Nanobody mutations against a Sphingopyxis lipoprotein-related protein

The target is a lipoprotein-related protein from Sphingopyxis: MVRMLALGLSALALSACATTGEAENQQFTVSGSIAYRERIALPPTAQIEVRLDDVSLADAPSRTIARQAFGADGRQVPIDFLLRFDRRQIDPRHSYAVSARITGDDGKLMFITDTRNSVDFEGVSEVAMGTLNLVMVR

The starting nanobody, numbered sequentially along its chain, is: QLQLVESGGGLVQAGGSMRLSCAASGSIRGFLYGWHRQAPGKQRELVAAIFLGEIYYDDSVKGRFTISRDNTKNTVYLQMNSLKVEDTAVYYCARIELVGEESQRYWGQGTQVTVSS

A model of the two together, with the target as the first chain:
């Protein structure tokens, strides 16, 4: 009886781990890197946004499932990304794609993905995309 | 060979509206399209871009301009509302895609937009 009260504080730690484990069990991840082929260094303060969108409706705005926005922070391509989202947001009958953009220090778009980077969640909760290619639009 | 033909430009009073069209000679589905403009004495600048459902606007036009497309007509549009004198420029439609090691840009001929006070 007395030992269980002391373990109660340890159970709070275990409850945090269980909560973490439950969240991970309900999550999908999409990972990869972004790059471009132009011989241009990123400004140190460039901003990167990576999105997973439902693109099933070609003539309508896509619905964003997940996004990651972060600074280049002096890095150069390839730059890694990781998207995490609730598995329940995925309808297996829908089409999903990852897109990315890089905004310069002047707030203007520099690079954007120019191809459909489709994602298939058939029986997996973790998808590695490899390298997404971006093109300069400026 | 891909051809892009802009139309819909002309003279408009400040505060007015205008819609530009970019007719492509082939499918626009799945390609990155942008509207650029070049004012007298200035460099060409990206105004708006669309790829799949992803849309970008330059801050100078956000809230006033709307880019859209109709895949069945192979046409990209730029709806311009609340026009200002500083929107006066030649507007160009472009498709941008990666070919080998470099981006390839396909431009239309441009259409003049003149906004009078």
């Amino acid at each position: 009886m007395v030992r269980m009260l002391a373990l109660g504080l340890s159970a709070l730690a275990l409850s945090a781990c269980a909560t973490t484990g439950e969240a991970e069990n309900q999550q999908f991840t999409v990972s990869g890197s972004i790059a471009y082929r132009e011989r241009i260094a990123l400004p140190p303060t460039a901003q990167i946004e990576v999105r997973l969108d439902d693109v099933s409706l070609a003539d309508a705005p896509s619905r964003t499932i997940a996004r990651q926005a972060f600074g280049a922070d002096g890095r150069q391509v390839p730059i890694d990304f990781l998207l995490r989202f609730d598995r329940r947001q995925i309808d297996p009958r829908h089409s999903y794609a990852v897109s990315a953009r890089i905004t310069g220090d002047d707030g203007k778009l520099m690079f954007i993905t120019d191809t459909r980077n489709s994602v298939d969640f058939e029986g997996v909760s973790e998808v590695a995309m490899g390298t997404l290619n971006l093109v300069m639009v400026r | 060979q891909l051809q892009l033909v802009e139309s819909g430009g002309g003279l408009v009073q400040a505060g007015g509206s205008m819609r530009l069209s970019c007719a492509a000679s082939g499918s626009i589905r799945g390609f990155l399209y942008g509207w650029h403009r070049q004012a007298p004495g200035k460099q060409r600048e990206l105004v708006a871009a669309i790829f799949l459902g992803e849309i970008y606007y330059d801050d100078s036009v956000k809230g006033r301009f709307t880019i859209s497309r109709d895949n069945t007509k192979n046409t990209v549009y730029l709806q311009m509302n609340s026009l200002k004198v500083e929107d006066t420029a030649v507007y160009y439609c472009a498709r941008i895609e990666l070919v080998g090691e470099e981006s390839q840009r396909y431009w239309g001929q441009g259409t003049q937009v003149t906004v009078s006070s």

All structures and outcomes here are computed predictions, plausible but untested by experiment.

Step 1 takes the starting nanobody as the reference. With I96->K in CDR3, predicted binding weakens sharply. The isoleucine rests against target V135 and V137, whereas the lysine mutant cannot be placed reliably. A charge is probably costly beside these two nonpolar valines.

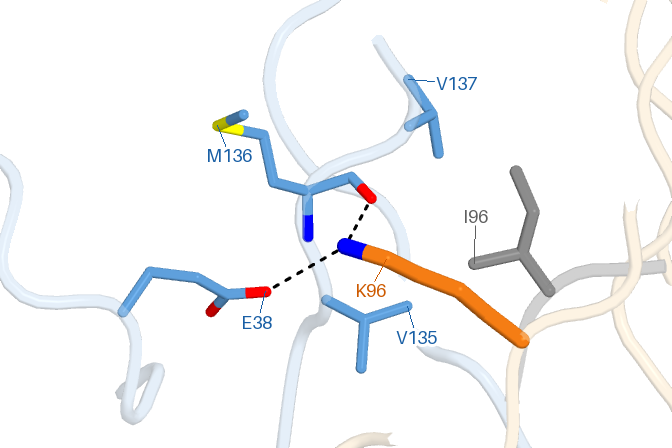
I96->K near target V135 and V137, with the old side chain gray, the new one orange and target residues blue. In every panel, a dashed line is a polar contact in that particular model; only those that persist from model to model count as bonds in the text.

In step 2, R105->T in CDR3 is worth a look, because it hardly moves predicted binding. The arginine hydrogen-bonds to the backbone of target M136 and R138, while the shorter threonine makes no lasting contact. Those bonds seem dispensable, perhaps because water can replace them. The reference keeps R105.

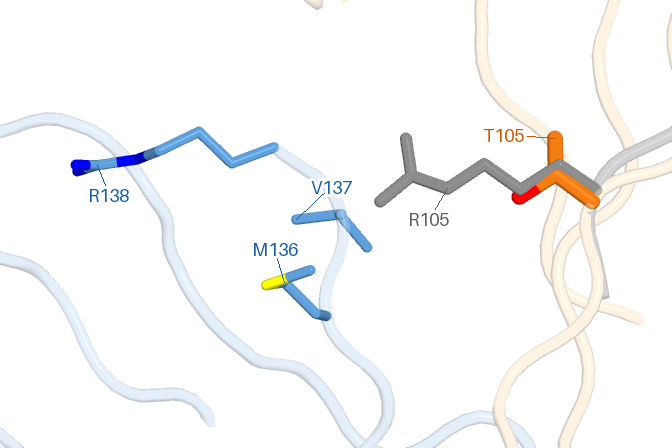
R105->T near target M136, V137 and R138.

In step 3, the CDR1 mutant R29->F honestly looks like a wash in the model. Either side chain only grazes target A58, so the aromatic ring apparently finds little surface to cover. R29 stays.

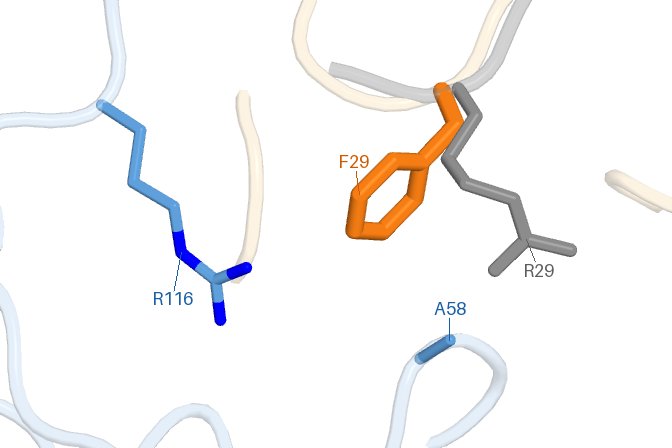
R29->F near target A58 and R116.

With G100->D in CDR3, step 4, predicted binding holds steady. The glycine's backbone hydrogen bond to target R37 goes, as does binder L98's contact there. The aspartate finds no stable partner, but binder E101 forms a salt bridge with R37, which may compensate. The reference is unchanged.

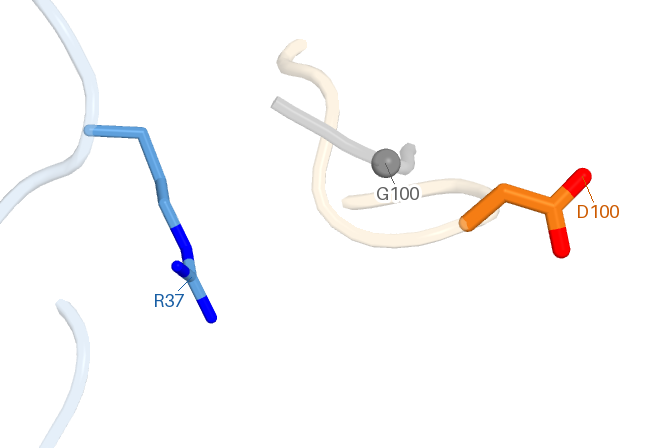
G100->D near target R37.

Step 5, L32->M in CDR1, deserves a look because it severely impairs modelled binding. Leucine nestles against target I112 and D114; with methionine, no dependable binding arrangement emerges. Both are hydrophobic, which suggests that leucine's branched shape matters.

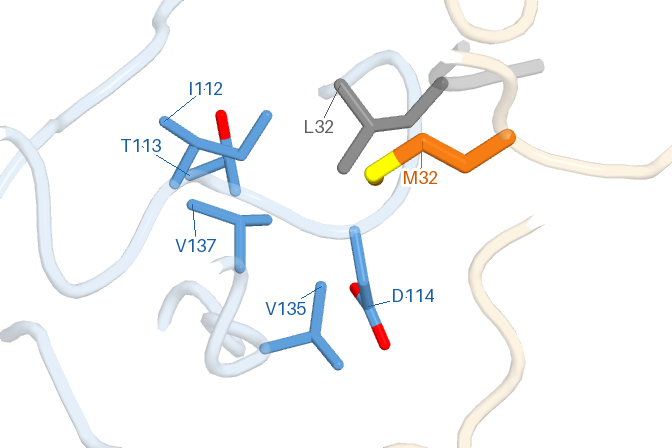
L32->M near target I112, T113 and D114.

In step 6, the CDR2 mutant F51->L looks like a large improvement in predicted binding. Phenylalanine lies along target T113 through R116, while leucine contacts just D114 and T115. Elsewhere, binder E101 gains a salt bridge to target R37, binder G100 loses its bond to that arginine, and binder L98 leaves target V135. The smaller side chain may fit this target loop more comfortably. This mutant becomes the reference.

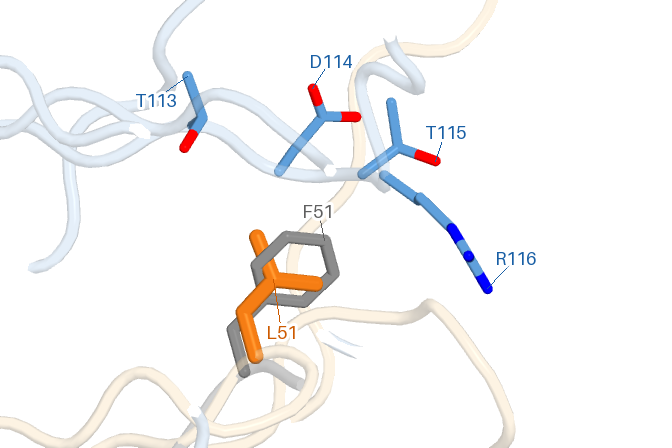
F51->L near target T113, D114, T115 and R116.

With L98->D in CDR3, step 7, predicted binding weakens. Leucine lies against target R37 and N133, its backbone bonded to target D114. Aspartate gains a salt bridge with R37 and a hydrogen bond to N133, but loses the backbone bond and brings negative charge close to D114. Binder E101 also loses its bridge to R37. Repulsion and lost contacts plausibly outweigh the gains, and L98 stays.

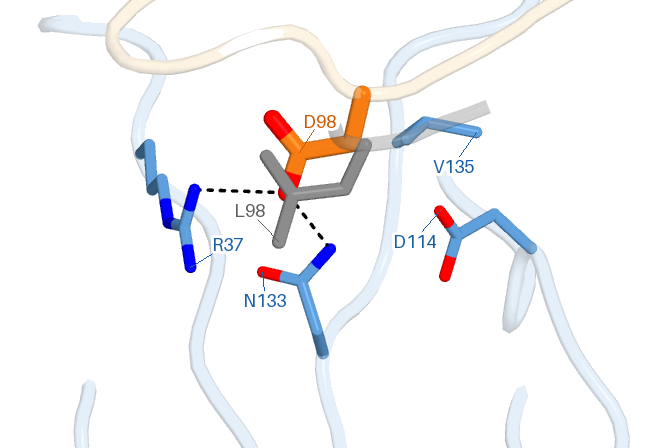
L98->D near target R37, D114, N133 and V135.

Step 8, R29->K in CDR1 with E97->D in CDR3, is worth examining because it impairs predicted binding. Binder position 29 loses its faint touch on target A58. Position 97, formerly just brushing target D114 and V135, now presses against D114. Bringing two acids together may be unfavorable, but neither mutation is tested alone. Both are dropped.

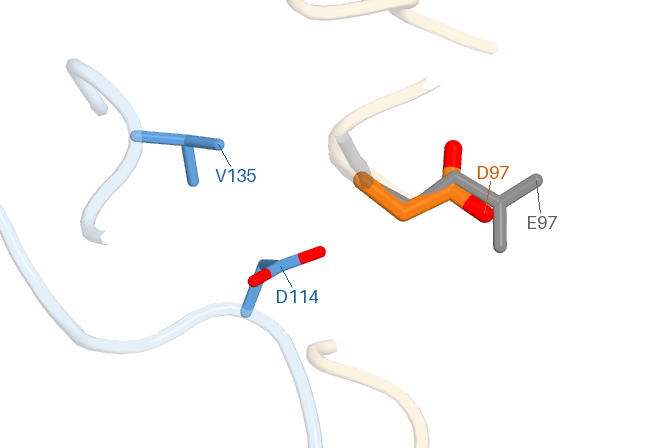
E97->D near target D114 and V135.

In step 9, the R29->M mutant frankly looks like a draw for predicted binding. Methionine skims target A58, as arginine and phenylalanine do, so this position seems peripheral. The reference stands.

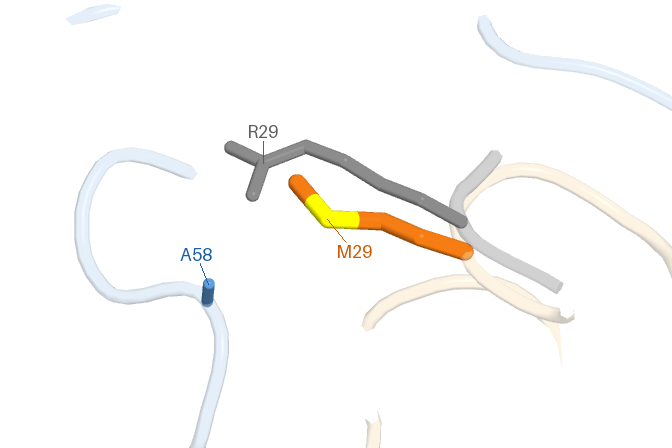
R29->M near target A58.

With L51->T, step 10, modelled binding falls steeply. Leucine sits against target D114 and T115, whereas threonine only brushes I112 through D114. Binder L46 and Y56 also lose, respectively, a contact and a hydrogen bond with target L109. Taken with step 6, this suggests that position 51 needs a medium-sized hydrophobe, with threonine too small or polar. L51 stays.

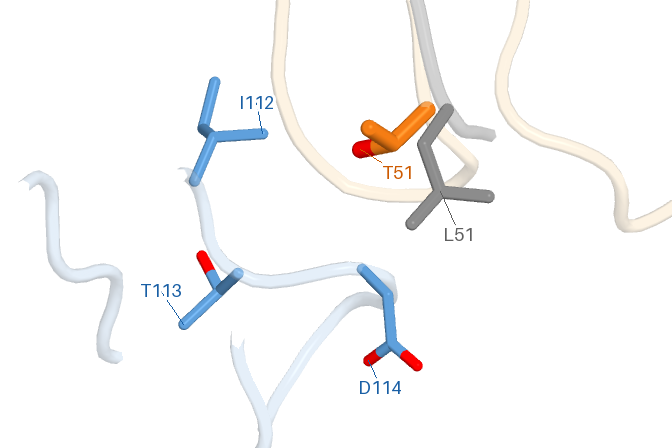
L51->T near target I112, T113 and D114, with the old binder laid onto the new pose.

Step 11, L32->I, merits attention because it reduces predicted binding. Isoleucine retains the contacts with target I112 and D114 and also reaches V137, but binder I55 and R69 lose hydrogen bonds to target R101 and A58, respectively. Branching closer to the backbone may nudge the nanobody out of position. L32 is kept.

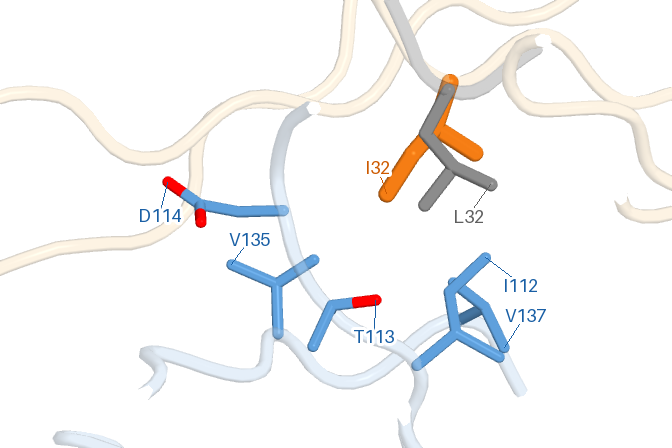
L32->I near target I112, D114 and V137.

In step 12, the CDR2 mutant Y56->K looks like a long step backward in the model. Tyrosine lies against target R101 and L109 and hydrogen-bonds to the L109 backbone. The lysine mutant has no trustworthy placement and is discarded. Losing the ring and adding positive charge near target R101 could both contribute.

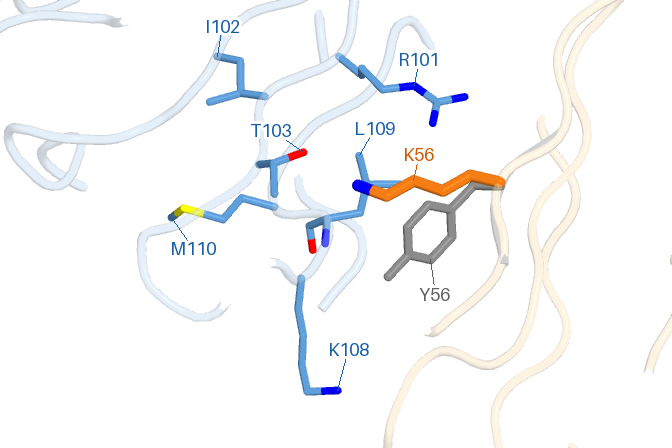
Y56->K near target R101, K108 and L109, with the variant laid onto the earlier design's pose.

With L32->N and Y56->I together, step 13, predicted binding weakens greatly. The original residues engage target I112 and D114, and R101 and L109, respectively, while the double mutant cannot be positioned with confidence. Either the added polarity or the missing tyrosine could be responsible. Neither mutation is kept.

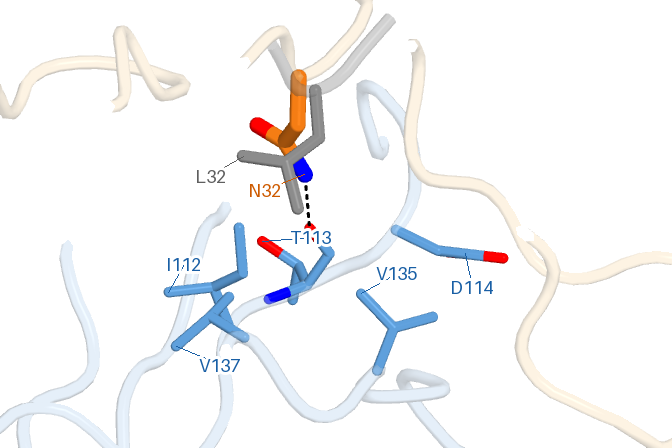
L32->N near target I112, T113 and D114.

Step 14, G30->D in CDR1 with E54->D in CDR2, is worth a look, because it improves predicted binding. Where glycine hardly meets the target, binder D30 forms a salt bridge with target R116 and uses its backbone to bond with T115 and R116. Binder D54 keeps glutamate's links to target S99 and R101, adds a salt bridge to target R51, and no longer crowds the negative target D53. Both changes appear to match charges better, though their shares cannot be separated. The pair enters the reference.

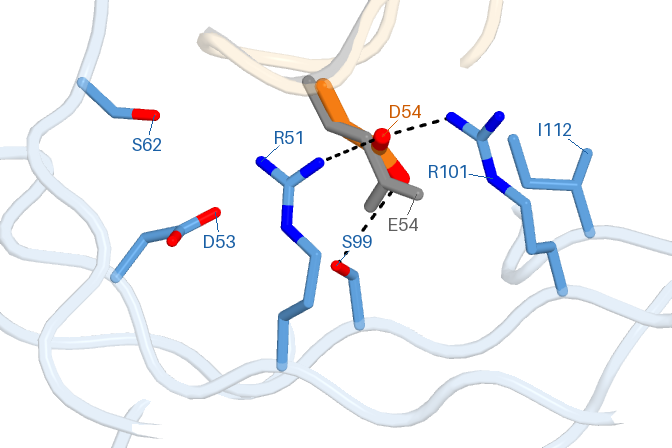
E54->D near target R51, D53, S99 and R101.

In step 15, the E97->T mutant honestly looks like a wash for predicted binding. Glutamate only grazes target D114 and V135, while threonine hydrogen-bonds to D114. Binder H36 and G53 also gain bonds, to target V137 and S62. The contacts do not explain why this brings no benefit. E97 stays.

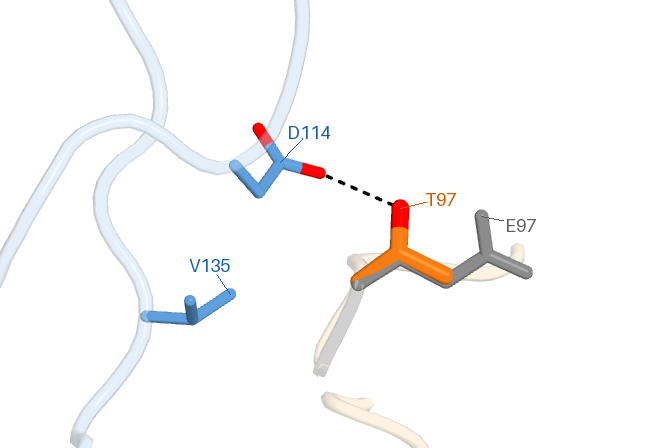
E97->T near target D114 and V135.

With G53->P in CDR2 and S103->R in CDR3, step 16, predicted binding drops sharply. Glycine lightly touches target R51 and S62, whereas proline presses on target D53, V55 and S62. Arginine trades serine's hydrogen bond to target E38 and contact with V135 for a salt bridge to E38. Binder L46, L51 and L52 each lose packing. Rigid proline may distort CDR2, but the bulky arginine could also be at fault. Both are dropped.

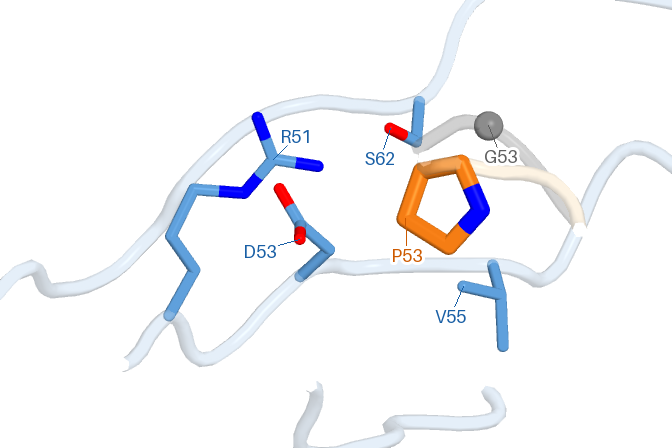
G53->P near target R51, D53, V55 and S62.

Step 17, D54->I, deserves a look because it strengthens predicted binding. Aspartate's salt bridges to target R51 and R101 and its hydrogen bond to S99 give way to isoleucine's packing against target D53, V55 and S99. Next door, binder G53 gains backbone bonds with target S62, and binder I55 meets target P61, although binder Y56 loses its hydrogen bond to target L109. Close packing may be worth more here than salt bridges, whose charges must shed water to form. I54 joins the reference.

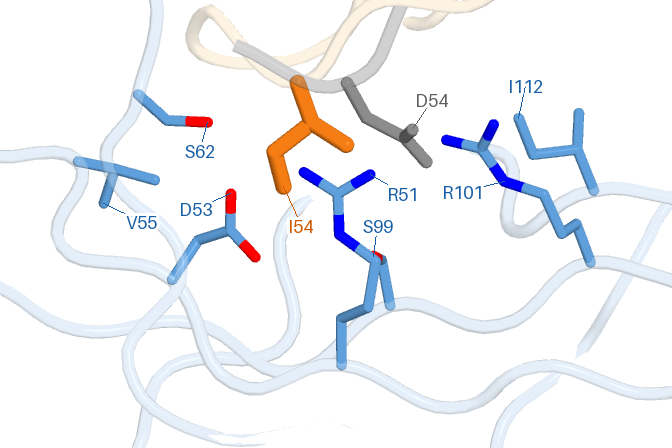
D54->I near target R51, D53, V55, S99 and R101.

The best design in the series carries G30->D, F51->L and E54->I, and is predicted to bind far better than the start: QLQLVESGGGLVQAGGSMRLSCAASGSIRDFLYGWHRQAPGKQRELVAAILLGIIYYDDSVKGRFTISRDNTKNTVYLQMNSLKVEDTAVYYCARIELVGEESQRYWGQGTQVTVSS

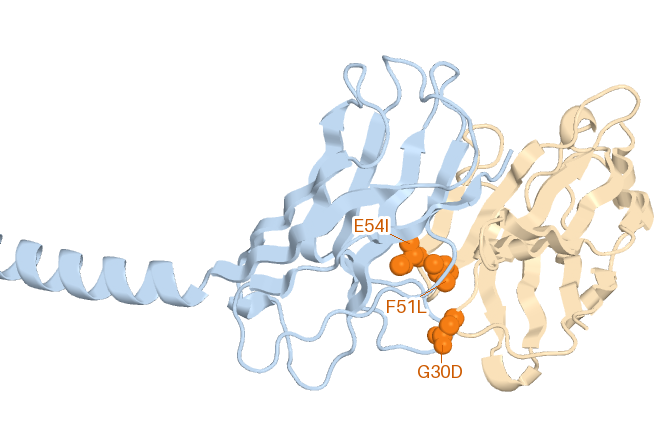
The final complex, with the target pale blue, the binder pale orange and the side chains that differ from the start as orange spheres.

Against this target, the predictions favor hydrophobic side chains of the right shape. On the binder, that means leucines at 32 and 51 along the target stretch from I112 to T115, isoleucine at 54 near target V55, tyrosine at 56 on target L109, isoleucine at 96 on target V135 and V137, and leucine at 98 beside target R37. Aspartate at binder position 30, facing target R116, also appears useful, though it is only tested in a pair. Binder positions 29, 97, 100 and 105 tolerate the single mutations tried, without gain.

The predictions disfavor lysine at binder position 56 or 96, aspartate at 98, phenylalanine or threonine at 51, and even conservative replacements for L32. They also disfavor R29->K with E97->D, and G53->P with S103->R, at least as pairs. On this surface, an extra salt bridge or hydrogen bond is a less dependable guide than how well a side chain fits.